# Side-chain swaps in a nanobody designed against a cupin domain protein

The target was a cupin type-2 domain-containing protein from Bacteria candidate phyla.

Target sequence: MINRVFEFTHPALPGVSVFALGTETEIGKRQEVLVCIPPNGTIPLHKHSVDAEMYIVHGTATLLSDDSELDGAVVATGTRVFFQKSMNHGFKAGDKGMKFISRNNGIVNADSQKWDIEFAAV

Starting nanobody (the binder), numbered sequentially along the chain: QVQLVESGGGLVQPGGSLRLSCVASGFSLSSYPINWFRQAPGKEREFVAGVLRKSGIAYYADSVKGRFTVSRDDAKNTVYLQMNSLKPEDTGVYYCKRFDSKTGEDLWGQGTQVTVSS

The predicted pose of the binder on its target:
Amino acid sequence: MINRVFEFTHPALPGVSVFALGTETEIGKRQEVLVCIPPNGTIPLHKHSVDAEMYIVHGTATLLSDDSELDGAVVATGTRVFFQKSMNHGFKAGDKGMKFISRNNGIVNADSQKWDIEFAAV
Amino acid sequence: QVQLVESGGGLVQPGGSLRLSCVASGFSLSSYPINWFRQAPGKEREFVAGVLRKSGIAYYADSVKGRFTVSRDDAKNTVYLQMNSLKPEDTGVYYCKRFDSKTGEDLWGQGTQVTVSS
């Protein structure tokens, strides 16, 4: 069987696609999403109310972070990144874009199109 | 003004070694993570290696892991990339980069050419 998974977009994230993986109807708390950032695309500094574990599977990005240790670091394929809840983070994707799998406790709700995302003030 | 200048590139045979330098002017390298990129002709720039600001922990692209080593000398405001066991696919222009999250801007050096060829 071959199925197309559900794709999410957000008006504040032009060109960014999010794909719910495996558990769209799961009432539980764990979810996996594939996030695709286009070439030179940006996810601005933002936070979630839950922890997120991210695995980079394609391309590179420069991290934006409140943690001065991580701010400006480049992440690439094969890298694992962990952000605690309420820690602001973001990405500036490189020339090939960047894709990662996020394992988390409910940042995106497939049915309601609701997002647990709070962008930092400019 | 602020700038990064790479040096140390050259022509080398496969299996050879080169050491690149990235010298910063107008700012302190200790305030920023520094990342190395490279670009082959007709290709996009790709990440090579980086070093974290506080811990000094280095991290590498899989294609160079075990062959390249990044280090820093804060007294000389310089980051080094030691490249060993060079292969033809390592050929390209090597750049160091600083990112400033306050401005959202990258600062790139002009690059240094590395050519690995028999």

Every structure and effect described here was computed, and none rests on a binding measurement.

## Design 1

Swapping G to K at position 104, in CDR3, left the ranking essentially unchanged. The glycine had only grazed target K92, whereas the lysine lay against target L64 and formed a backbone hydrogen bond with K92. These contacts brought no evident gain, and the starting nanobody remained the current lead.

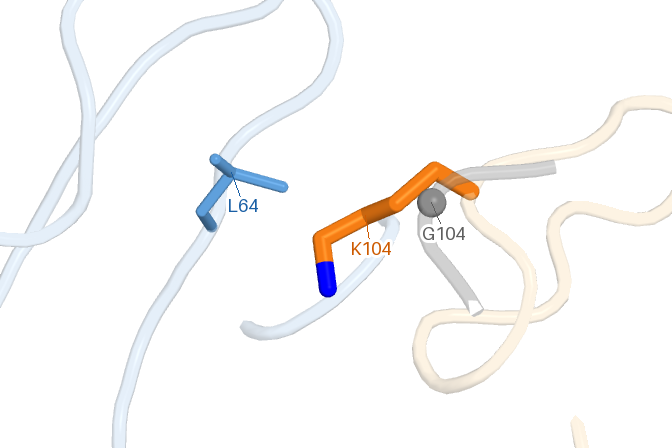
G to K at position 104 near target L64, with the old side chain in gray, the new one in orange and target residues in blue. Dashes in these pictures mark polar contacts in a single prediction; the text goes by what most predictions agree on, which may be fewer bonds.

## Design 2

Together, N to L at position 35 and F to S at position 99 were predicted to weaken binding greatly. Binder N35 had hydrogen-bonded to the backbone of target G72 and touched V74, while binder F99 had covered target T62, L64 and G72. The variant could not be placed reliably. Leucine has no side-chain hydrogen-bonding group and serine offers little nonpolar surface, so either swap could have been responsible.

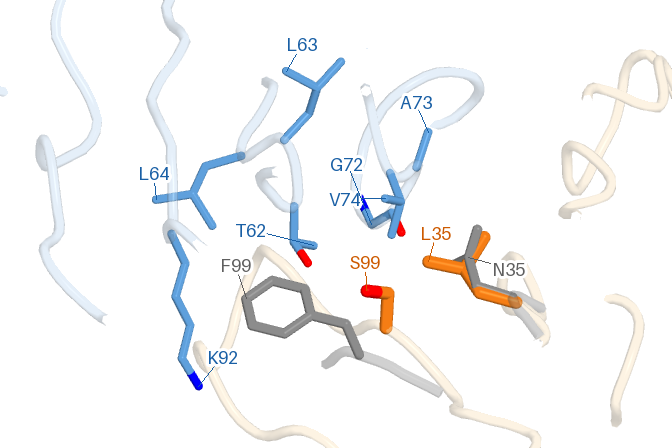
The swaps at positions 35 and 99, overlaid on the earlier pose beside target T62, L64, G72 and V74.

## Design 3

A CDR2 pair, L to N at position 52 and R to H at position 53, ranked far worse than the current lead. Binder L52 had rested against target E69, and binder R53 had hydrogen-bonded to target S68. No dependable pose emerged, and the effects of the two swaps could not be separated.

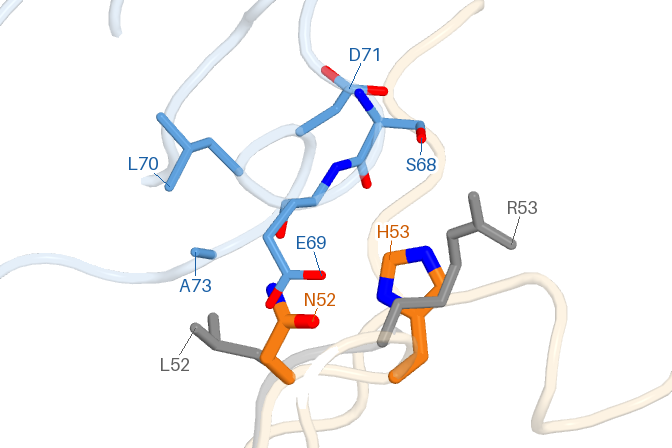
The swaps at positions 52 and 53, overlaid on the earlier pose near target S68, E69 and L70.

## Design 4

With D to W at position 106, predicted binding stayed about level, and the swap was not kept. A salt bridge to target K92 gave way to tryptophan contacts with target T62 and V74. Binder P33 and N35 gained contacts, while binder K97 lost its hydrogen bond to T62. The new contacts may have offset the lost ones.

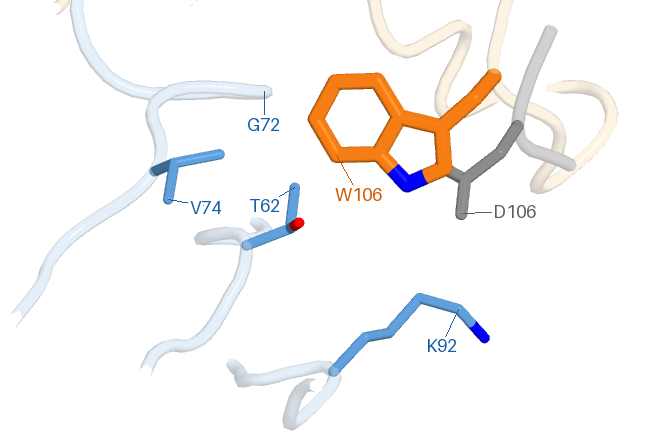
D to W at position 106, with target T62, V74 and K92.

## Design 5

Changing Y to S at position 59 was predicted to diminish binding. The tyrosine had hydrogen-bonded to the backbone of target V74, and without it the binding pose was uncertain. Serine retains a hydroxyl but probably lacked the reach and surface of the aromatic ring.

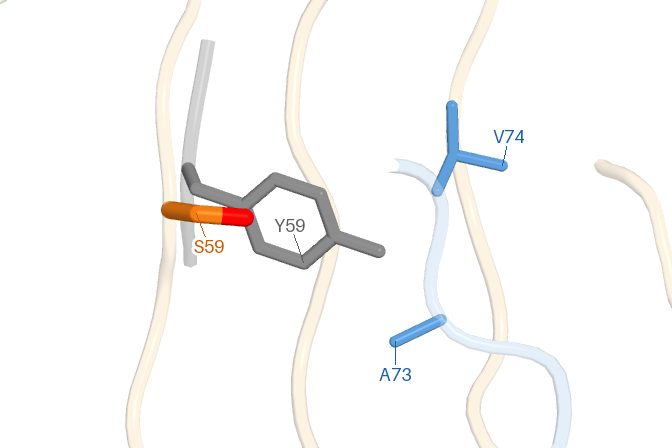
Y to S at position 59, with target A73 and V74.

## Design 6

The combination of L to S at position 52 and G to D at position 56 underperformed badly in silico. Binder L52 had contacted target E69, while binder G56 had no consistent partner. The variant yielded no trustworthy pose. Lost nonpolar bulk or added negative charge near the target's acidic loop could explain this.

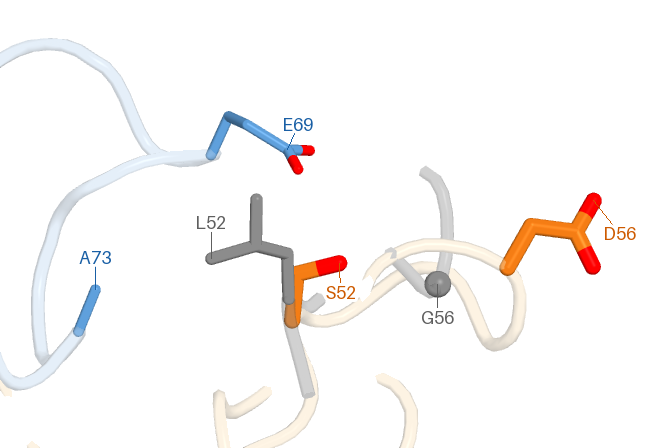
The swaps at positions 52 and 56, overlaid on the earlier pose near target E69 and A73.

## Design 7

Replacement of R to G at position 53 was predicted to strengthen binding, and this design became the current lead. The arginine's hydrogen bond to target S68 disappeared, and glycine only brushed target E69. Binder K54, Y59 and K97 also lost hydrogen bonds, but binder P33 gained contact with target E69, L70 and D71. Removing the long side chain may have let that loop settle closer to CDR1.

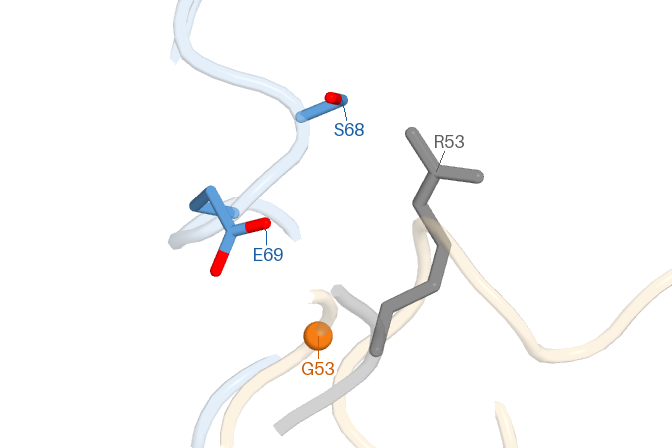
R to G at position 53, with target S68 and E69.

## Design 8

Swapping P to V at position 33, in CDR1, neither boosted nor diminished predicted binding appreciably. Valine kept the proline's contacts with target L70 through A73 but not E69. Binder G53 gained backbone hydrogen bonding to E69, and binder Y59 regained its bond to target V74, while binder N35 and E44 lost contacts. The current lead was retained.

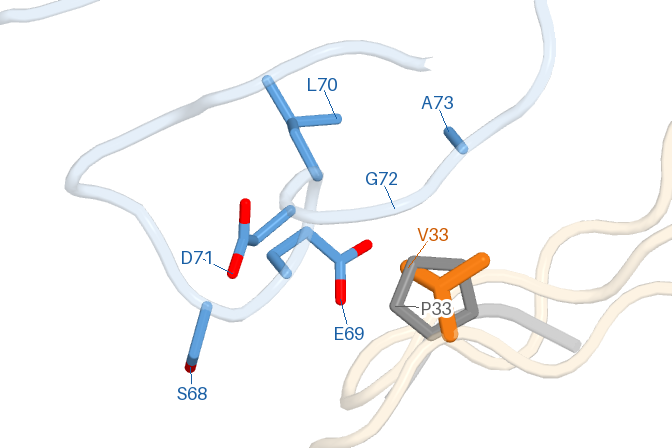
P to V at position 33, beside the target stretch from S68 to A73.

## Design 9

A design carrying S to R at position 31 and D to T at position 100 outperformed the current lead in silico and replaced it. Binder R31, like the serine, only skirted target S68 and E69. Binder D100 had sat near the like-charged target D71, which the neutral threonine touched lightly. Both swaps made the binder more positive, plausibly suiting this acidic loop, but neither was tested alone.

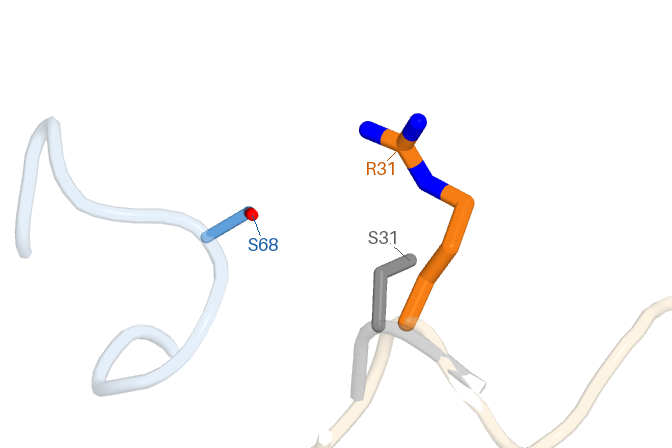
S to R at position 31, with target S68.

## Design 10

With L to N at position 52 and Y to F at position 59, the nanobody was expected to be a much weaker binder. The leucine had lain against target E69 and L70, whereas asparagine scarcely reached E69. The ring at binder position 59 left target A73 and V74 for T79, and binder P33 lost L70. The interface appeared to have shifted, though neither swap could be singled out.

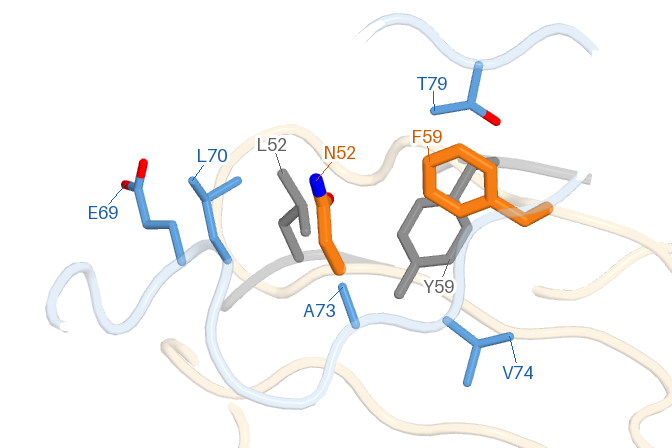
The swaps at positions 52 and 59, with target E69, L70, A73, V74 and T79.

## Design 11

Introducing Y to G at position 59 and F to V at position 99 sharply diminished predicted binding. Binder Y59 had covered target A73 and V74, and binder F99 had met target T62, L64, G72 and K92. No reliable complex was obtained, perhaps because the smaller residues could not fill the space of the rings.

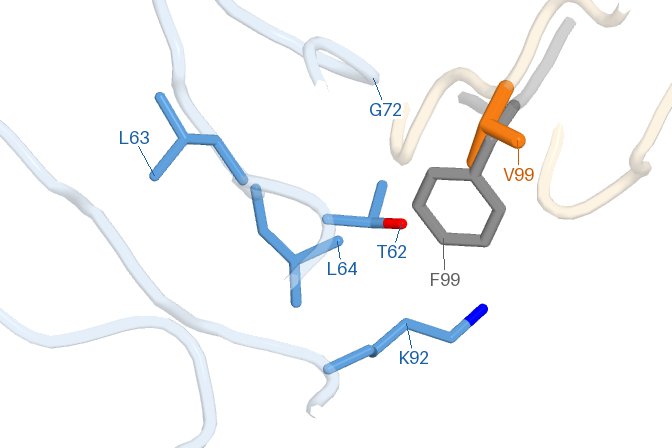
F to V at position 99, with target T62, L64, G72 and K92.

## Design 12

The swap of I to T at position 57 ranked about level with the current lead and was set aside. Neither side chain made persistent contact with the target, consistent with a tolerant position at the edge of the interface.

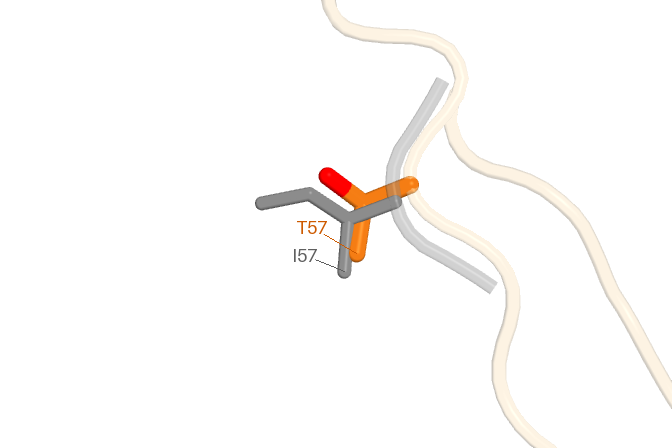
I to T at position 57, with no target residue close enough to be drawn.

## Design 13

Pairing G to P at position 53 with Y to D at position 59 gave a far worse ranking. Binder G53 had lightly touched target E69, binder Y59 had rested on target A73 and V74, and the variant had no well-defined pose. Proline may have constrained CDR2, or aspartate may have been a poor partner for those nonpolar residues.

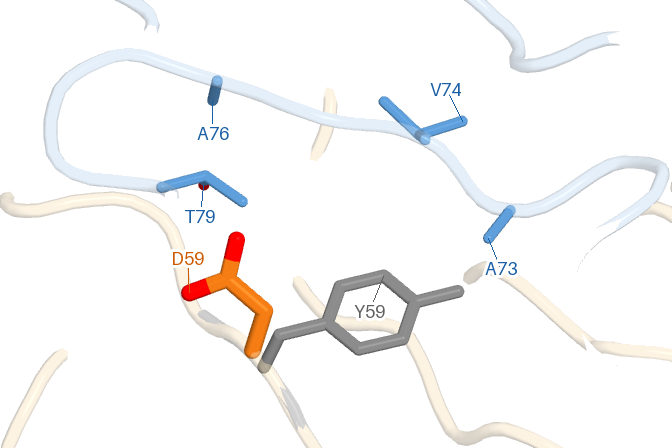
Y to D at position 59, overlaid on the earlier pose near target A73, V74, A76 and T79.

## Design 14

Tried on the current lead, which now carried R31 and T100, P to V at position 33 again left predicted binding much the same. Valine contacted target L70 through A73 and gave up E69. Binder G53 and Y59 gained hydrogen bonds to the backbones of target E69 and V74, respectively, while binder N35 lost contact with V74. The swap was not adopted.

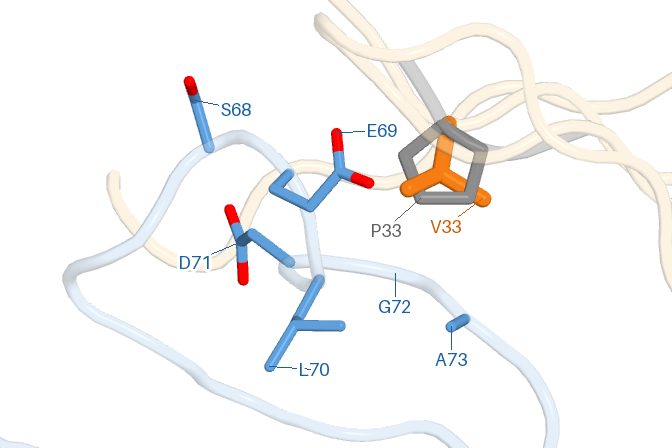
P to V at position 33, with target E69, L70, D71, G72 and A73.

## Design 15

Combining P to V at position 33 with S to T at position 55 performed on a par with the current lead in silico, so the lead stood. Binder T55 preserved the serine's hydrogen bonds to target E69 and also pressed against it. Binder V33 made its earlier contacts, G53 bonded to the E69 backbone, and K54 formed a salt bridge with target D67. Binder N35 and L52 lost contact with target V74 and L70, respectively, possibly cancelling these gains.

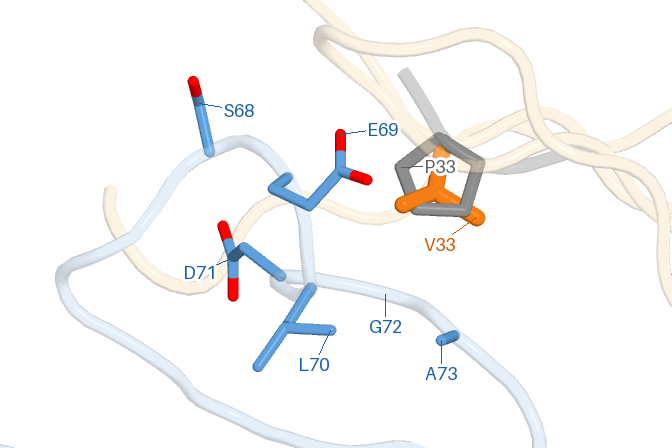
P to V at position 33, alongside target residues S68 through A73.

## Design 16

On its own, L to P at position 52 was predicted to weaken binding severely. Proline lost the leucine's contact with target L70 and hardly met E69. Binder F37 also lost target V74, and new E69 contacts from binder G53 and K54 did not compensate. Together with the asparagine and serine variants, this suggested a need for leucine's nonpolar bulk, although proline may also have strained the backbone.

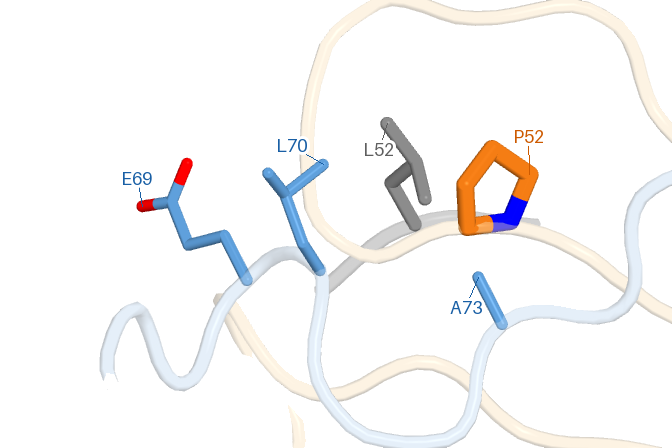
L to P at position 52, with target E69, L70 and A73.

## Design 17

After a swap of R to F at position 31, the design was expected to be a far weaker binder. The arginine had made only glancing contact with target S68 and E69, yet the variant could not be positioned with confidence. Those contacts did not explain so large an effect. A bulky nonpolar ring may have been ill suited to the polar, acidic surroundings.

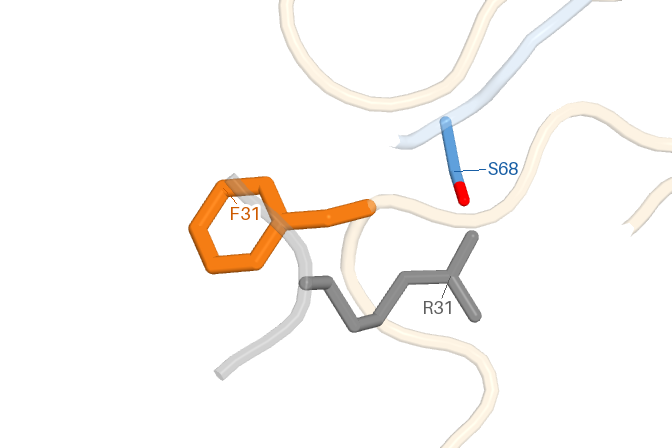
R to F at position 31, with target S68.

## Design 18

The joint swaps of K to F at position 54 and Y to W at position 59 underperformed the current lead in silico. Binder F54 lay more closely against target E69 than the lysine had. Binder W59 kept target A73 and V74 and hydrogen-bonded to the V74 backbone, while binder F47 gained target A76. The added contacts did not account for the result, which may have reflected lost positive charge or a poorer fit of the larger ring.

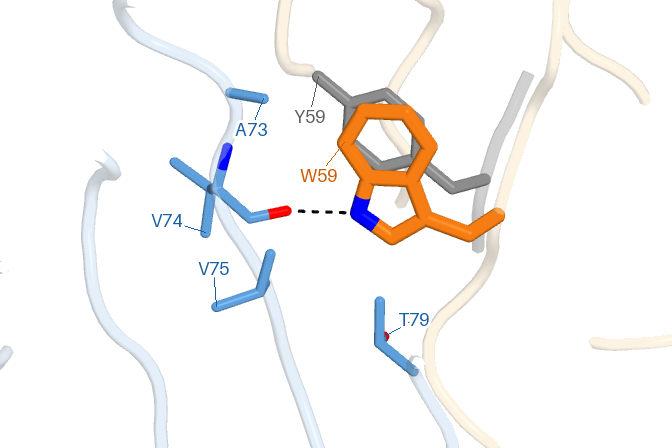
Y to W at position 59, with target A73, V74, V75 and T79.

## Design 19

Applied together, P to V at position 33, S to T at position 55 and I to T at position 57 were predicted to boost binding, and all were kept. Binder V33 lay along target L70 through A73, while binder T55 hydrogen-bonded to and rested against target E69, which T57 now grazed. Binder G53, Y59 and T100 gained hydrogen bonds to target E69, V74 and D71, respectively, although binder N35 and L52 lost contact with V74 and L70. Because designs 12, 14 and 15 had changed little, the gain appeared to depend on the combination.

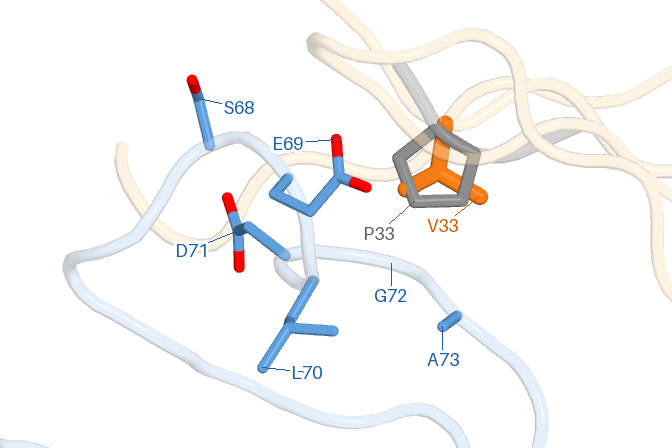
P to V at position 33, with the target segment spanning S68 to A73.

## Final design and target preferences

Design 19 was the best overall and ranked far better than the start, with a confidently predicted interface. It carried R31, V33, G53, T55, T57 and T100.

Final sequence: QVQLVESGGGLVQPGGSLRLSCVASGFSLSRYVINWFRQAPGKEREFVAGVLGKTGTAYYADSVKGRFTVSRDDAKNTVYLQMNSLKPEDTGVYYCKRFTSKTGEDLWGQGTQVTVSS

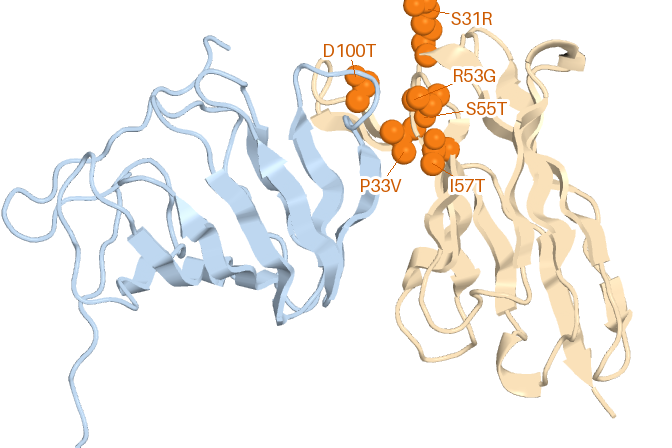
The final complex, with the target in pale blue, the binder in pale orange and side chains that differ from the start as orange spheres.

The predictions favored a binder that gripped the target's acidic D67 to D71 loop and covered the neighboring strands. At the loop, the preferred arrangement placed nonpolar L52 against target E69, with G53, K54 and T55 hydrogen-bonding to it and K54 pairing with target D67. Binder T100 and S101 supplied hydroxyl-bearing partners for target D71. Compact valine or proline suited binder position 33, over target L70 through A73.

On the strands, the predictions favored keeping aromatic Y59 and F47 against target V74, aromatic F99 over target T62, L64 and G72, and polar N35 at the G72 backbone. Support for N35 and F99 came only from paired swaps, and F47 was never varied. Binder positions 57, 104 and 106 tolerated the swaps tried.

The predictions argued against proline at binder position 52, phenylalanine at 31 and serine at 59. Less directly, they disfavored small polar residues at 52, a smaller side chain at 99 and negative charge facing the acidic loop. Extra contacts alone were no assurance of stronger predicted binding.